# Designing a nanobody against ribosomal protein bL9

The target is the bacterial large ribosomal subunit protein bL9: MQVIMTATGEVKQVPNGYARNYLLPHKLATAATPEAIVQADAQQAQRAADQAAQQSVYSALAAKVAGTTVTYEVKASEAGRLFRAVHAEDIVGQLQSQGIVVPALSVTVPPIKQVGAYEATLRLPDQPACHFTVTIIAQ

The starting binder is a nanobody, numbered sequentially along its chain: QVQLVESGGGLVQPGGSLRLSCAASRSLDSSYVMGWYRQAPGKERESVASHFGGENYLYADSVKGRFTISRDNAKNTVYLQMNSLKPEDTAVYYCTTVDIETFRFSWGQGTQVTVSS

The two are predicted to dock like this:
Amino acid sequence: MQVIMTATGEVKQVPNGYARNYLLPHKLATAATPEAIVQADAQQAQRAADQAAQQSVYSALAAKVAGTTVTYEVKASEAGRLFRAVHAEDIVGQLQSQGIVVPALSVTVPPIKQVGAYEATLRLPDQPACHFTVTIIAQ
Amino acid sequence: QVQLVESGGGLVQPGGSLRLSCAASRSLDSSYVMGWYRQAPGKERESVASHFGGENYLYADSVKGRFTISRDNAKNTVYLQMNSLKPEDTAVYYCTTVDIETFRFSWGQGTQVTVSS
């Protein structure tokens, strides 16, 4: 008997007793009618389209960030010491001011307490870690 | 959650131009990436153009120099200006938004673009 697995949408051939006595009564699967198979295939195609579009956005975002130098002007002492440490959330804000929006928790960097150049890391789902430069200068 | 309505598709001769519009059901802040995808018959849906905020754009190689994405924040609308259209551009064009924080996509229902002589 063919059934459509509720959790995955996969069409499977299973023993009739297994389907009738376990899968169907517990709603772990539904009957694989011609209409149900067409709908399951369409839903699978839509999920694949969503996943491909999601990967396209992440890949494009990573490429944009990798090509960017972030310059952040902050108040500092004459010796270049910052009055307030710069954290990853500040760098996310600077990227946004340049029109590059990244998730708030996708950027990591050690707290920055001095003017200078630093390496920050962008991590997005299913993407290699991407490194970019943050330059902190005195106002 | 966000509803998208595409318009501006139609039949056009090779070398012609079309401007697609996509209106969002509510205001979208800068955390939303907006874009255009297309799907030709028998092919998978592909990215055409994306707007990442500000002056940050990405175009498919096949449309670079011919297509321009733009955004009107006051109207919650994104546009795709398509110039020098080719028969290969024939597809259903879909508007998308993605909330970059939750990675939730919204798709419009699509608008048909047909380029034929």
């Amino acid at each position: 008997m063919q059934v459509i697995m509720t959790a995955t949408g996969e069409v499977k051939q299973v023993p009739n007793g297994y389907a009738r006595n376990y899968l169907l009564p517990h709603k772990l699967a539904t009957a694989a009618t011609p209409e149900a198979i067409v709908q399951a295939d369409a839903q699978q195609a839509q999920r694949a389209a969503d996943q491909a579009a999601q990967q396209s956005v992440y890949s494009a975002l990573a490429a944009k960030v990798a090509g960017t130098t972030v310059t952040y002007e902050v108040k500092a002492s004459e010796a270049g010491r910052l009055f307030r440490a710069v954290h990853a959330e500040d760098i996310v804000g600077q990227l946004q001011s340049q029109g590059i929006v990244v998730p708030a928790l996708s950027v990591t960097v050690p707290p920055i307490k001095q003017v200078g150049a630093y390496e920050a890391t962008l991590r997005l789902p299913d993407q290699p870690a991407c490194h970019f430069t943050v330059t902190i200068i005195a106002q | 959650q966000v509803q998208l309505v595409e318009s501006g598709g139609g039949l056009v001769q090779p070398g012609g131009s079309l401007r697609l519009s996509c209106a969002a059901s509510r205001s979208l802040d800068s955390s939303y990436v907006m874009g255009w995808y297309r799907q030709a018959p028998g092919k998978e849906r592909e990215s055409v153009a994306s707007h990442f905020g500000g002056e940050n754009y990405l175009y498919a190689d096949s449309v670079k120099g011919r297509f321009t994405i733009s955004r009107d924040n006051a109207k919650n609308t994104v546009y795709l200006q398509m110039n020098s259209l080719k028969p290969e551009d024939t597809a259903v064009y879909y508007c998308t938004t993605v909330d970059i924080e939750t990675f939730r996509f919204s798709w419009g229902q699509g608008t048909q673009v047909t380029v034929s002589s």

All structures and binding outcomes here are a computer model's predictions, not measurements.

## CDR3 and the target's helical face

The first mutant is S31D/L58I/V98Y/I100Y. In the starting binder, S31 grazes target V101, L58 rests on target A60, V98 meets target V57, and I100 lies against target L61, V101, V102 and P103. By the model, this mutant is less likely to bind, so the starting design remains the running best. No reliable complex emerges. Two tyrosines may crowd a surface that accommodates smaller aliphatic side chains, but any of the four mutations could be responsible.

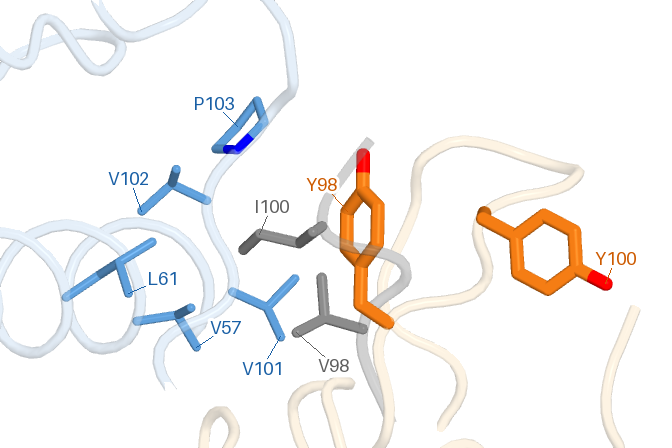
I100Y and V98Y, laid onto the earlier pose near target V57, L61 and V101 to P103, with old side chains gray, new ones orange and target residues blue. Only one of the repeated predictions is pictured each time, with dashes for its possible hydrogen bonds; some don't hold up in repeat predictions, and the text doesn't count them.

F105V replaces a CDR3 ring that lies across target A53, Q54 and V57. The model finds this mutant far more likely to bind, and it becomes the running best. The valine keeps target A53 and Q54 and adds D50. Binder V33 now reaches target V57, and the backbone of binder F103 forms a hydrogen bond to target Q54, although binder I100 loses target L61. The ring was probably too bulky, and a compact side chain seems to let its neighbors settle against the helix.

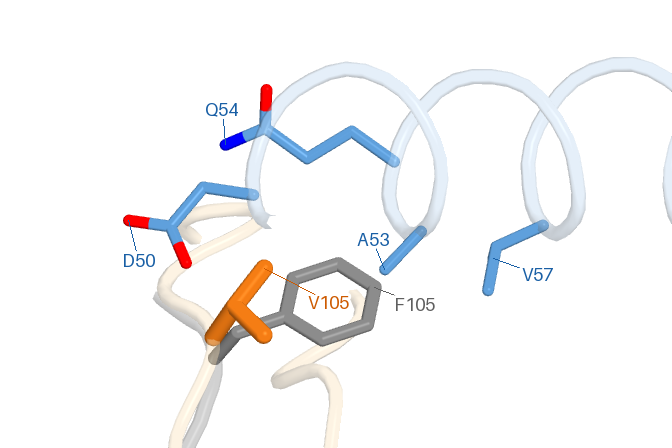
F105V beside target D50, A53, Q54 and V57.

V33Y/I100F/E101F/V105K alters both of those valines, along with binder I100, which touches target V101 to P103, and binder E101, which touches target P103 and hydrogen-bonds to the backbone of target A104. Binding becomes far less likely, by the model, and the mutant is set aside. It has no dependable pose. Three new rings and a long, charged lysine plausibly overfill the interface, and phenylalanine cannot make the glutamate's side-chain hydrogen bond.

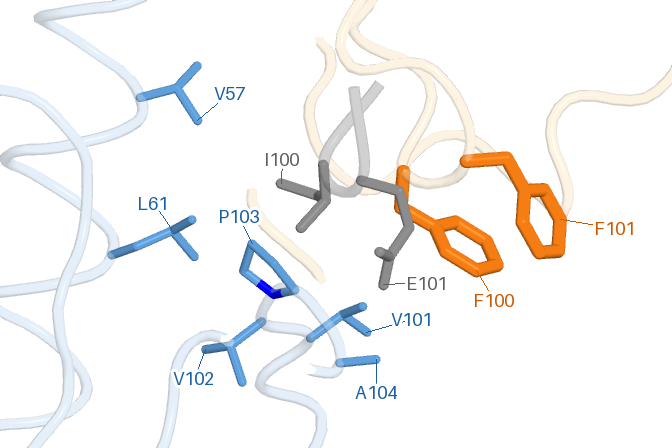
I100F and E101F, laid onto the earlier pose near target V57, L61 and V101 to A104.

Next comes N56E/V98I/E101V/F103I. Binder N56 hydrogen-bonds to target K64 and the backbone of target G99, while binder F103 touches target Y58, P103 and P125. Binder V98 and E101 sit at the target's V57 and P103/A104, respectively. The model rates this mutant less likely to bind than the running best. Binder E56 touches target K64 and I100 without either hydrogen bond, and the valine at 101 makes no lasting contact. Binder I98 adds target A53 as binder V105 loses it, and binder I103 gives up both target prolines while keeping Y58 and the backbone bond to Q54. The lost polar anchors may outweigh the new packing.

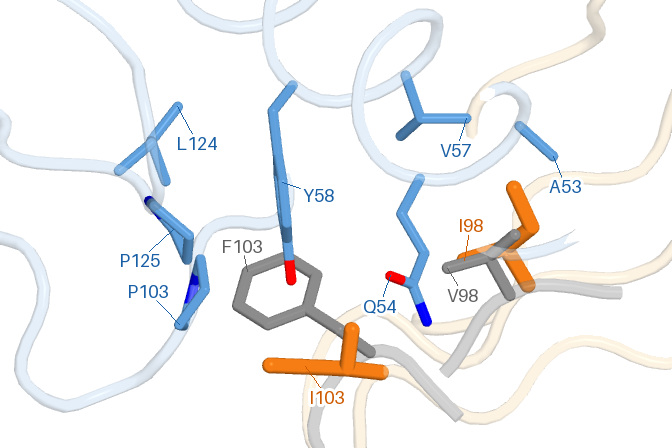
F103I and V98I near target A53, Q54, V57, Y58, P103 and P125.

N56T/L58M/V98P/F103L revisits three of those sites: the hydrogen bonds of binder N56, the contact of V98 with target V57, and the ring of F103 on target Y58. It also changes binder L58, which now only skims target S56 and A60. This combination is far less likely to bind, by the model, which cannot place it with confidence. Proline removes a backbone NH and restricts the chain, so V98P may distort the base of CDR3, though it is not tested alone.

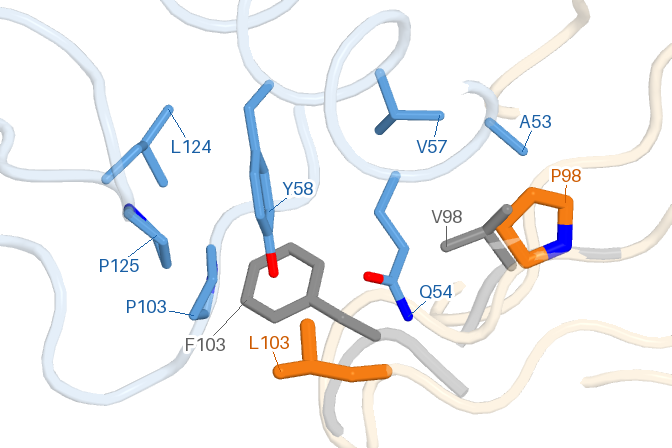
F103L and V98P, laid onto the earlier pose near target A53, Q54, V57, Y58, P103 and P125.

## Along the margins of the site

S31N changes a CDR1 serine that just brushes target V101. The predicted likelihood of binding is essentially unchanged, and the F105V design stays the running best. Asparagine makes the same glancing contact, suggesting that either small polar residue serves at this edge.

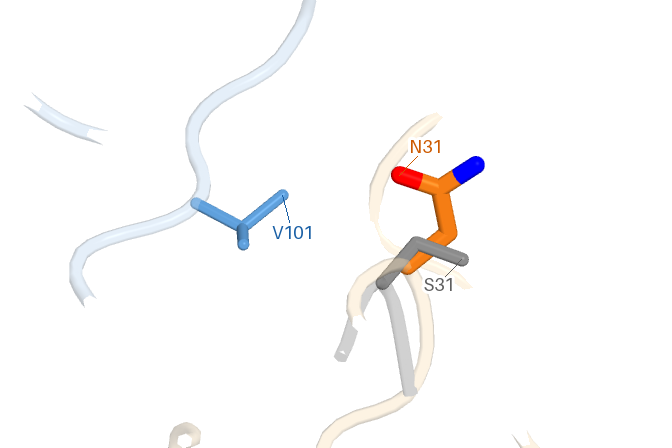
S31N beside target V101.

L58D puts a charge in place of the CDR2 leucine that skims target S56 and A60. By the model, the mutant is about as likely to bind as the running best, and it is not kept. The aspartate still grazes target A60, while binder F52 and the backbone of binder Y57 gain contacts with target K64. The leucine probably buries too little surface to be missed.

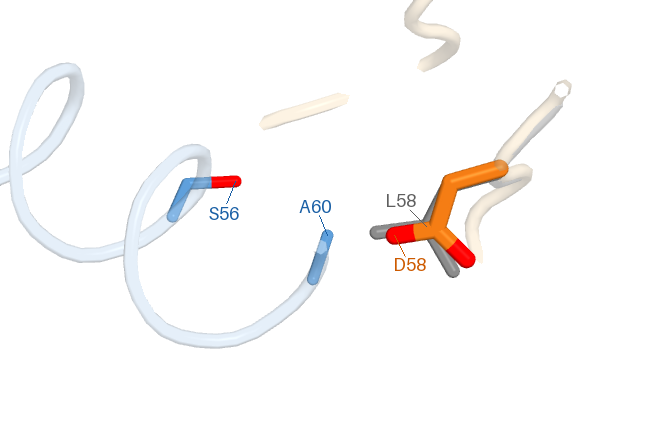
L58D near target S56 and A60.

V98W/E101L/F103V/V105R changes four CDR3 residues, which meet the target at V57, at P103 and A104, at Y58 and its neighbors, and at D50, A53 and Q54, respectively. The model judges the result less likely to bind. The nanobody shifts: its W98 touches target Q54 and V57, its L101 reaches target L105 and S106, and its R105 hydrogen-bonds to target Q54. Framework R45 gains a salt bridge with target D50. However, the mutated residues lose target Y58 and the bond to A104, and binder Y37, N56 and I100 each give up a contact. Bulky tryptophan and arginine may force a poorer seating, for which the new contacts do not compensate.

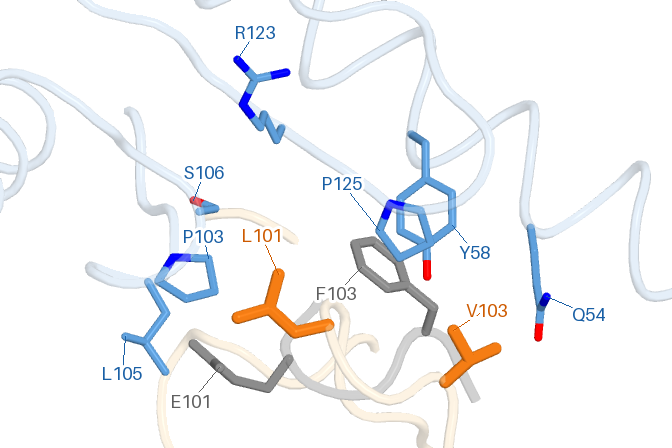
F103V and E101L near target Q54, Y58, P103, L105, S106 and P125.

In S30D/S31N/V33E/G53L, three of the original residues make only faint contacts: binder S30 with target Q96 and V101, S31 with target V101, and G53 with target G99. Binder V33 sits on target V57. Binding is again less likely, by the model. The new L53 reaches target L61, K64, I100 and V101, but binder I100 loses target V102 and P103, and binder N56 loses its bond to target G99. The leucine may displace its neighbors, and binder E33 puts a charge against nonpolar target V57. Either could explain the decline.

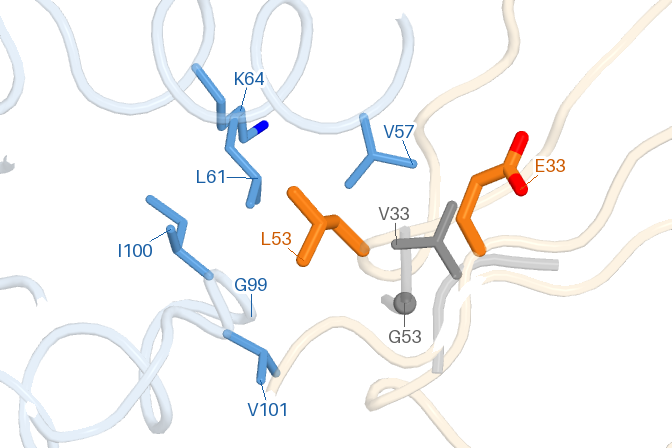
G53L and V33E near target V57, L61, K64 and G99 to V101.

N56D converts the amide that hydrogen-bonds to target K64 and G99 into a carboxylate. The model sees about the same chance of binding, so the running best stands. The aspartate forms a salt bridge with target K64 but loses the bond to G99, and several packing contacts shift elsewhere. One polar interaction appears to have been traded for another of similar worth.

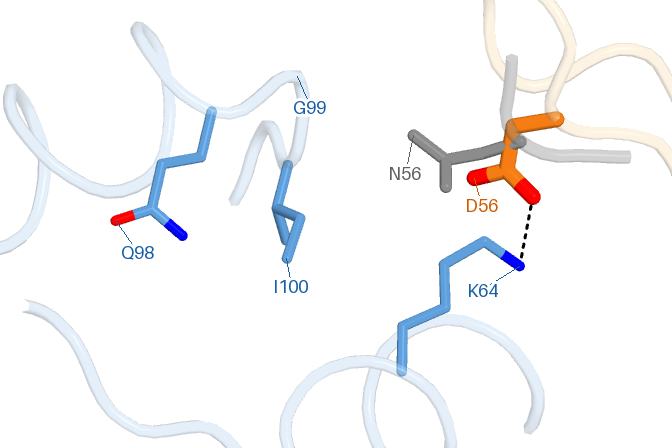
N56D near target K64 and Q98 to I100.

## The surface around target V57, Y58 and V101

S30I/N56D/I100L/F103P combines that aspartate, in place of the asparagine at target K64 and G99, with three other mutations. Binder S30 grazes target Q96 and V101, binder I100 covers target V101 to P103, and binder F103 touches target Y58, P103 and P125. By the model, this mutant is more likely to bind, and all four mutations join F105V in the new running best.

Binder I30 packs against target Q96 and V101, and D56 makes its salt bridge. Binder L100 contacts target Y58, L61 and V101, with a backbone hydrogen bond to Y58. Binder P103 lies against target Q54 and Y58 and retains the backbone bond to Q54. Leucine may fit this nonpolar patch better, and proline may steady the loop. Since N56D alone makes little difference, the gain probably involves the other three, but none is isolated.

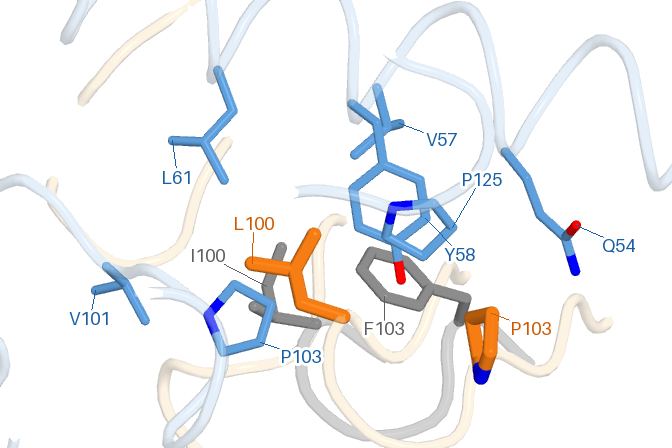
I100L and F103P near target Q54, V57, Y58, L61, V101, P103 and P125.

V33P replaces the CDR1 valine that rests on target V57. The mutant is less likely to bind, by the model, and valine stays. Proline touches the same target residue, so the contacts do not explain the difference. Its constrained backbone may suit this position poorly.

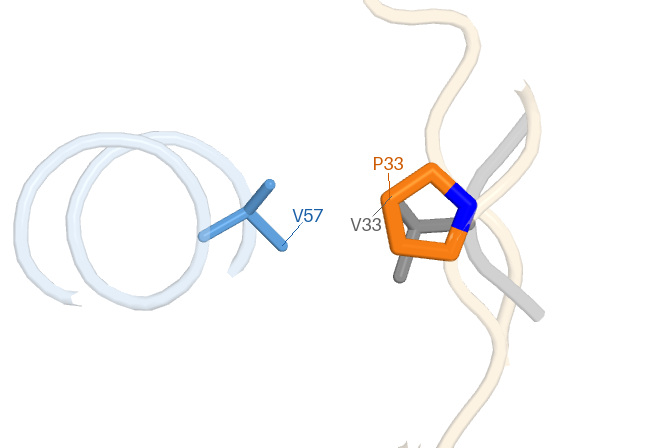
V33P beside target V57.

V33L/L100A/P103R/V105L alters the binder's contacts with target V57 (from V33), Y58, L61 and V101 (from L100), Q54 and Y58 (from P103), and D50 and Q54 (from V105). The model makes this mutant far less likely to bind and finds no convincing pose. Alanine removes most of a well-placed nonpolar side chain, while the other three mutations add bulk where compact residues fit. Both effects may contribute.

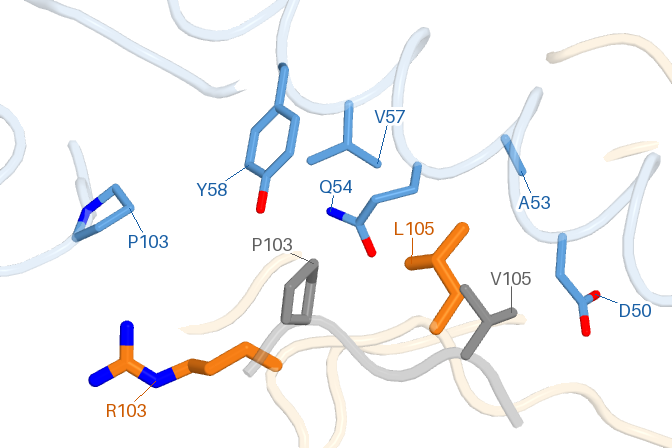
V105L and P103R, laid onto the earlier pose near target D50, A53, Q54, V57, Y58 and P103.

## Near target K64 and Q96

D56T removes the binder's salt bridge with target K64. Binding is about equally likely, by the model, and the running best keeps its aspartate. Threonine still touches target K64 and hydrogen-bonds to the backbone of G99. Binder F52, E55 and L58 also gain contacts, with target L61, G99 and A60, respectively, which may offset the lost charge pair.

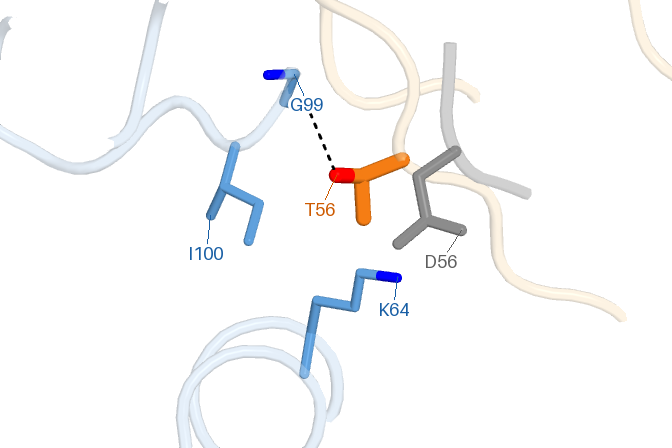
D56T near target K64, G99 and I100.

D56Y places a large ring at the same salt-bridging position. This too leaves the modelled chance of binding about level, and it is not adopted. The tyrosine lies against target A60 and K64 and hydrogen-bonds to the A60 backbone, while binder F52 and E55 again gain contacts. The site seems open enough to accept quite different side chains with a polar group.

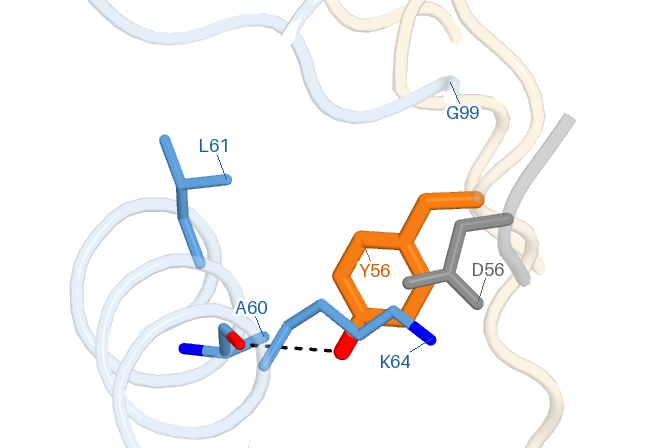
D56Y near target A60, L61, K64 and G99.

In G53S/E55R/L58D/E101L, binder G53 and L58 only skim target V101 and A60, and binder E55 has no persistent contact. Binder E101 touches target P103 and bonds to the A104 backbone. The model finds this mutant less likely to bind than the running best. The new residues at 53, 55 and 58 make little or no contact, and binder L101 merely brushes target V101 to P103. Binder F52 and Y57 gain target K64, but D56 loses its salt bridge. Because L58D and loss of that bridge are each tolerated in other mutants, the missing bond to target A104 is a reasonable, though unproven, cause.

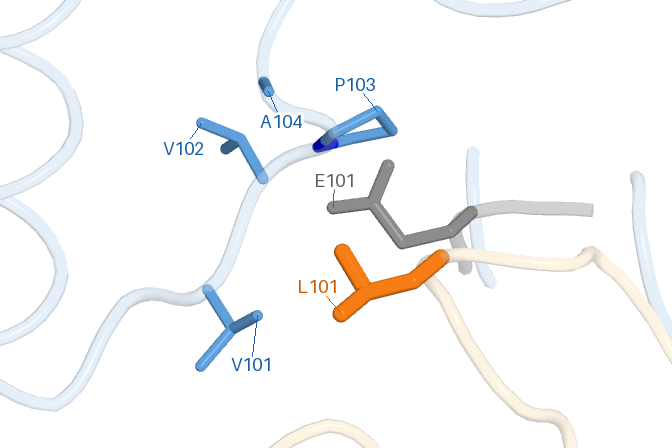
E101L near target V101 to A104.

I30R exchanges the isoleucine on target Q96 and V101 for a long, charged side chain. By the model, the likelihood of binding hardly moves, and isoleucine is retained. Arginine keeps target V101, perhaps through its aliphatic stem, and loses Q96. That contact therefore appears dispensable.

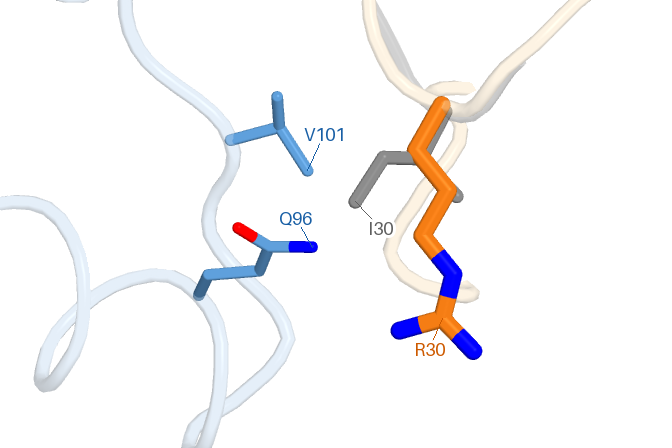
I30R near target Q96 and V101.

## What bL9 wants from a binder

The best design overall is S30I/N56D/I100L/F103P/F105V, which has a confidently modelled interface and is far more likely to bind than the starting nanobody, by the model.

Its sequence is: QVQLVESGGGLVQPGGSLRLSCAASRSLDISYVMGWYRQAPGKERESVASHFGGEDYLYADSVKGRFTISRDNAKNTVYLQMNSLKPEDTAVYYCTTVDLETPRVSWGQGTQVTVSS

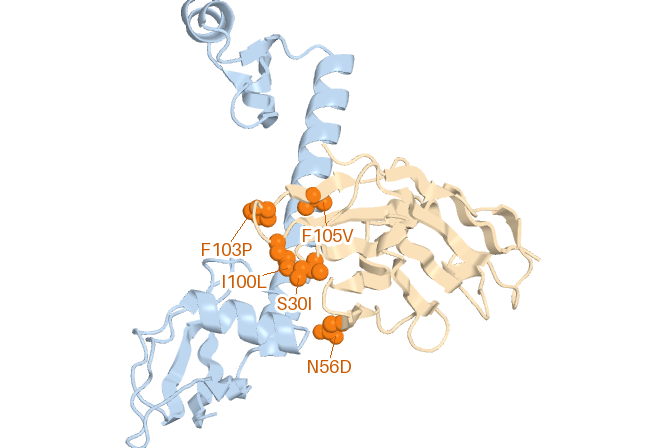
The final complex, with the target pale blue, the binder pale orange and side chains that differ from the start as orange spheres.

The predictions favor compact, nonpolar side chains against the target's helical face. The clearest case is valine at binder 105, beside target D50 and Q54. Binder V33, V98 and F52 surround target V57, while framework Y37 and W107 cover target A53, with W107 also hydrogen-bonding to target D50.

In CDR3, the favored combination has leucine at 100 against target Y58, L61 and V101, proline at 103 against target Q54 and Y58, and glutamate at 101 bonded to the backbone of target A104. Every mutant that replaces this glutamate is less likely to bind, by the model, although each carries other mutations too.

The margins are more permissive. Binder 56 accepts asparagine, aspartate, threonine or tyrosine beside target K64, and positions 30, 31 and 58 each tolerate a polar or charged replacement. The predictions argue against phenylalanine at binder 105 and proline at 33. Less directly, they disfavor larger side chains at 33, 53, 98 and 105, and rings or alanine at 100. On this surface, a close fit appears to matter more than added bulk.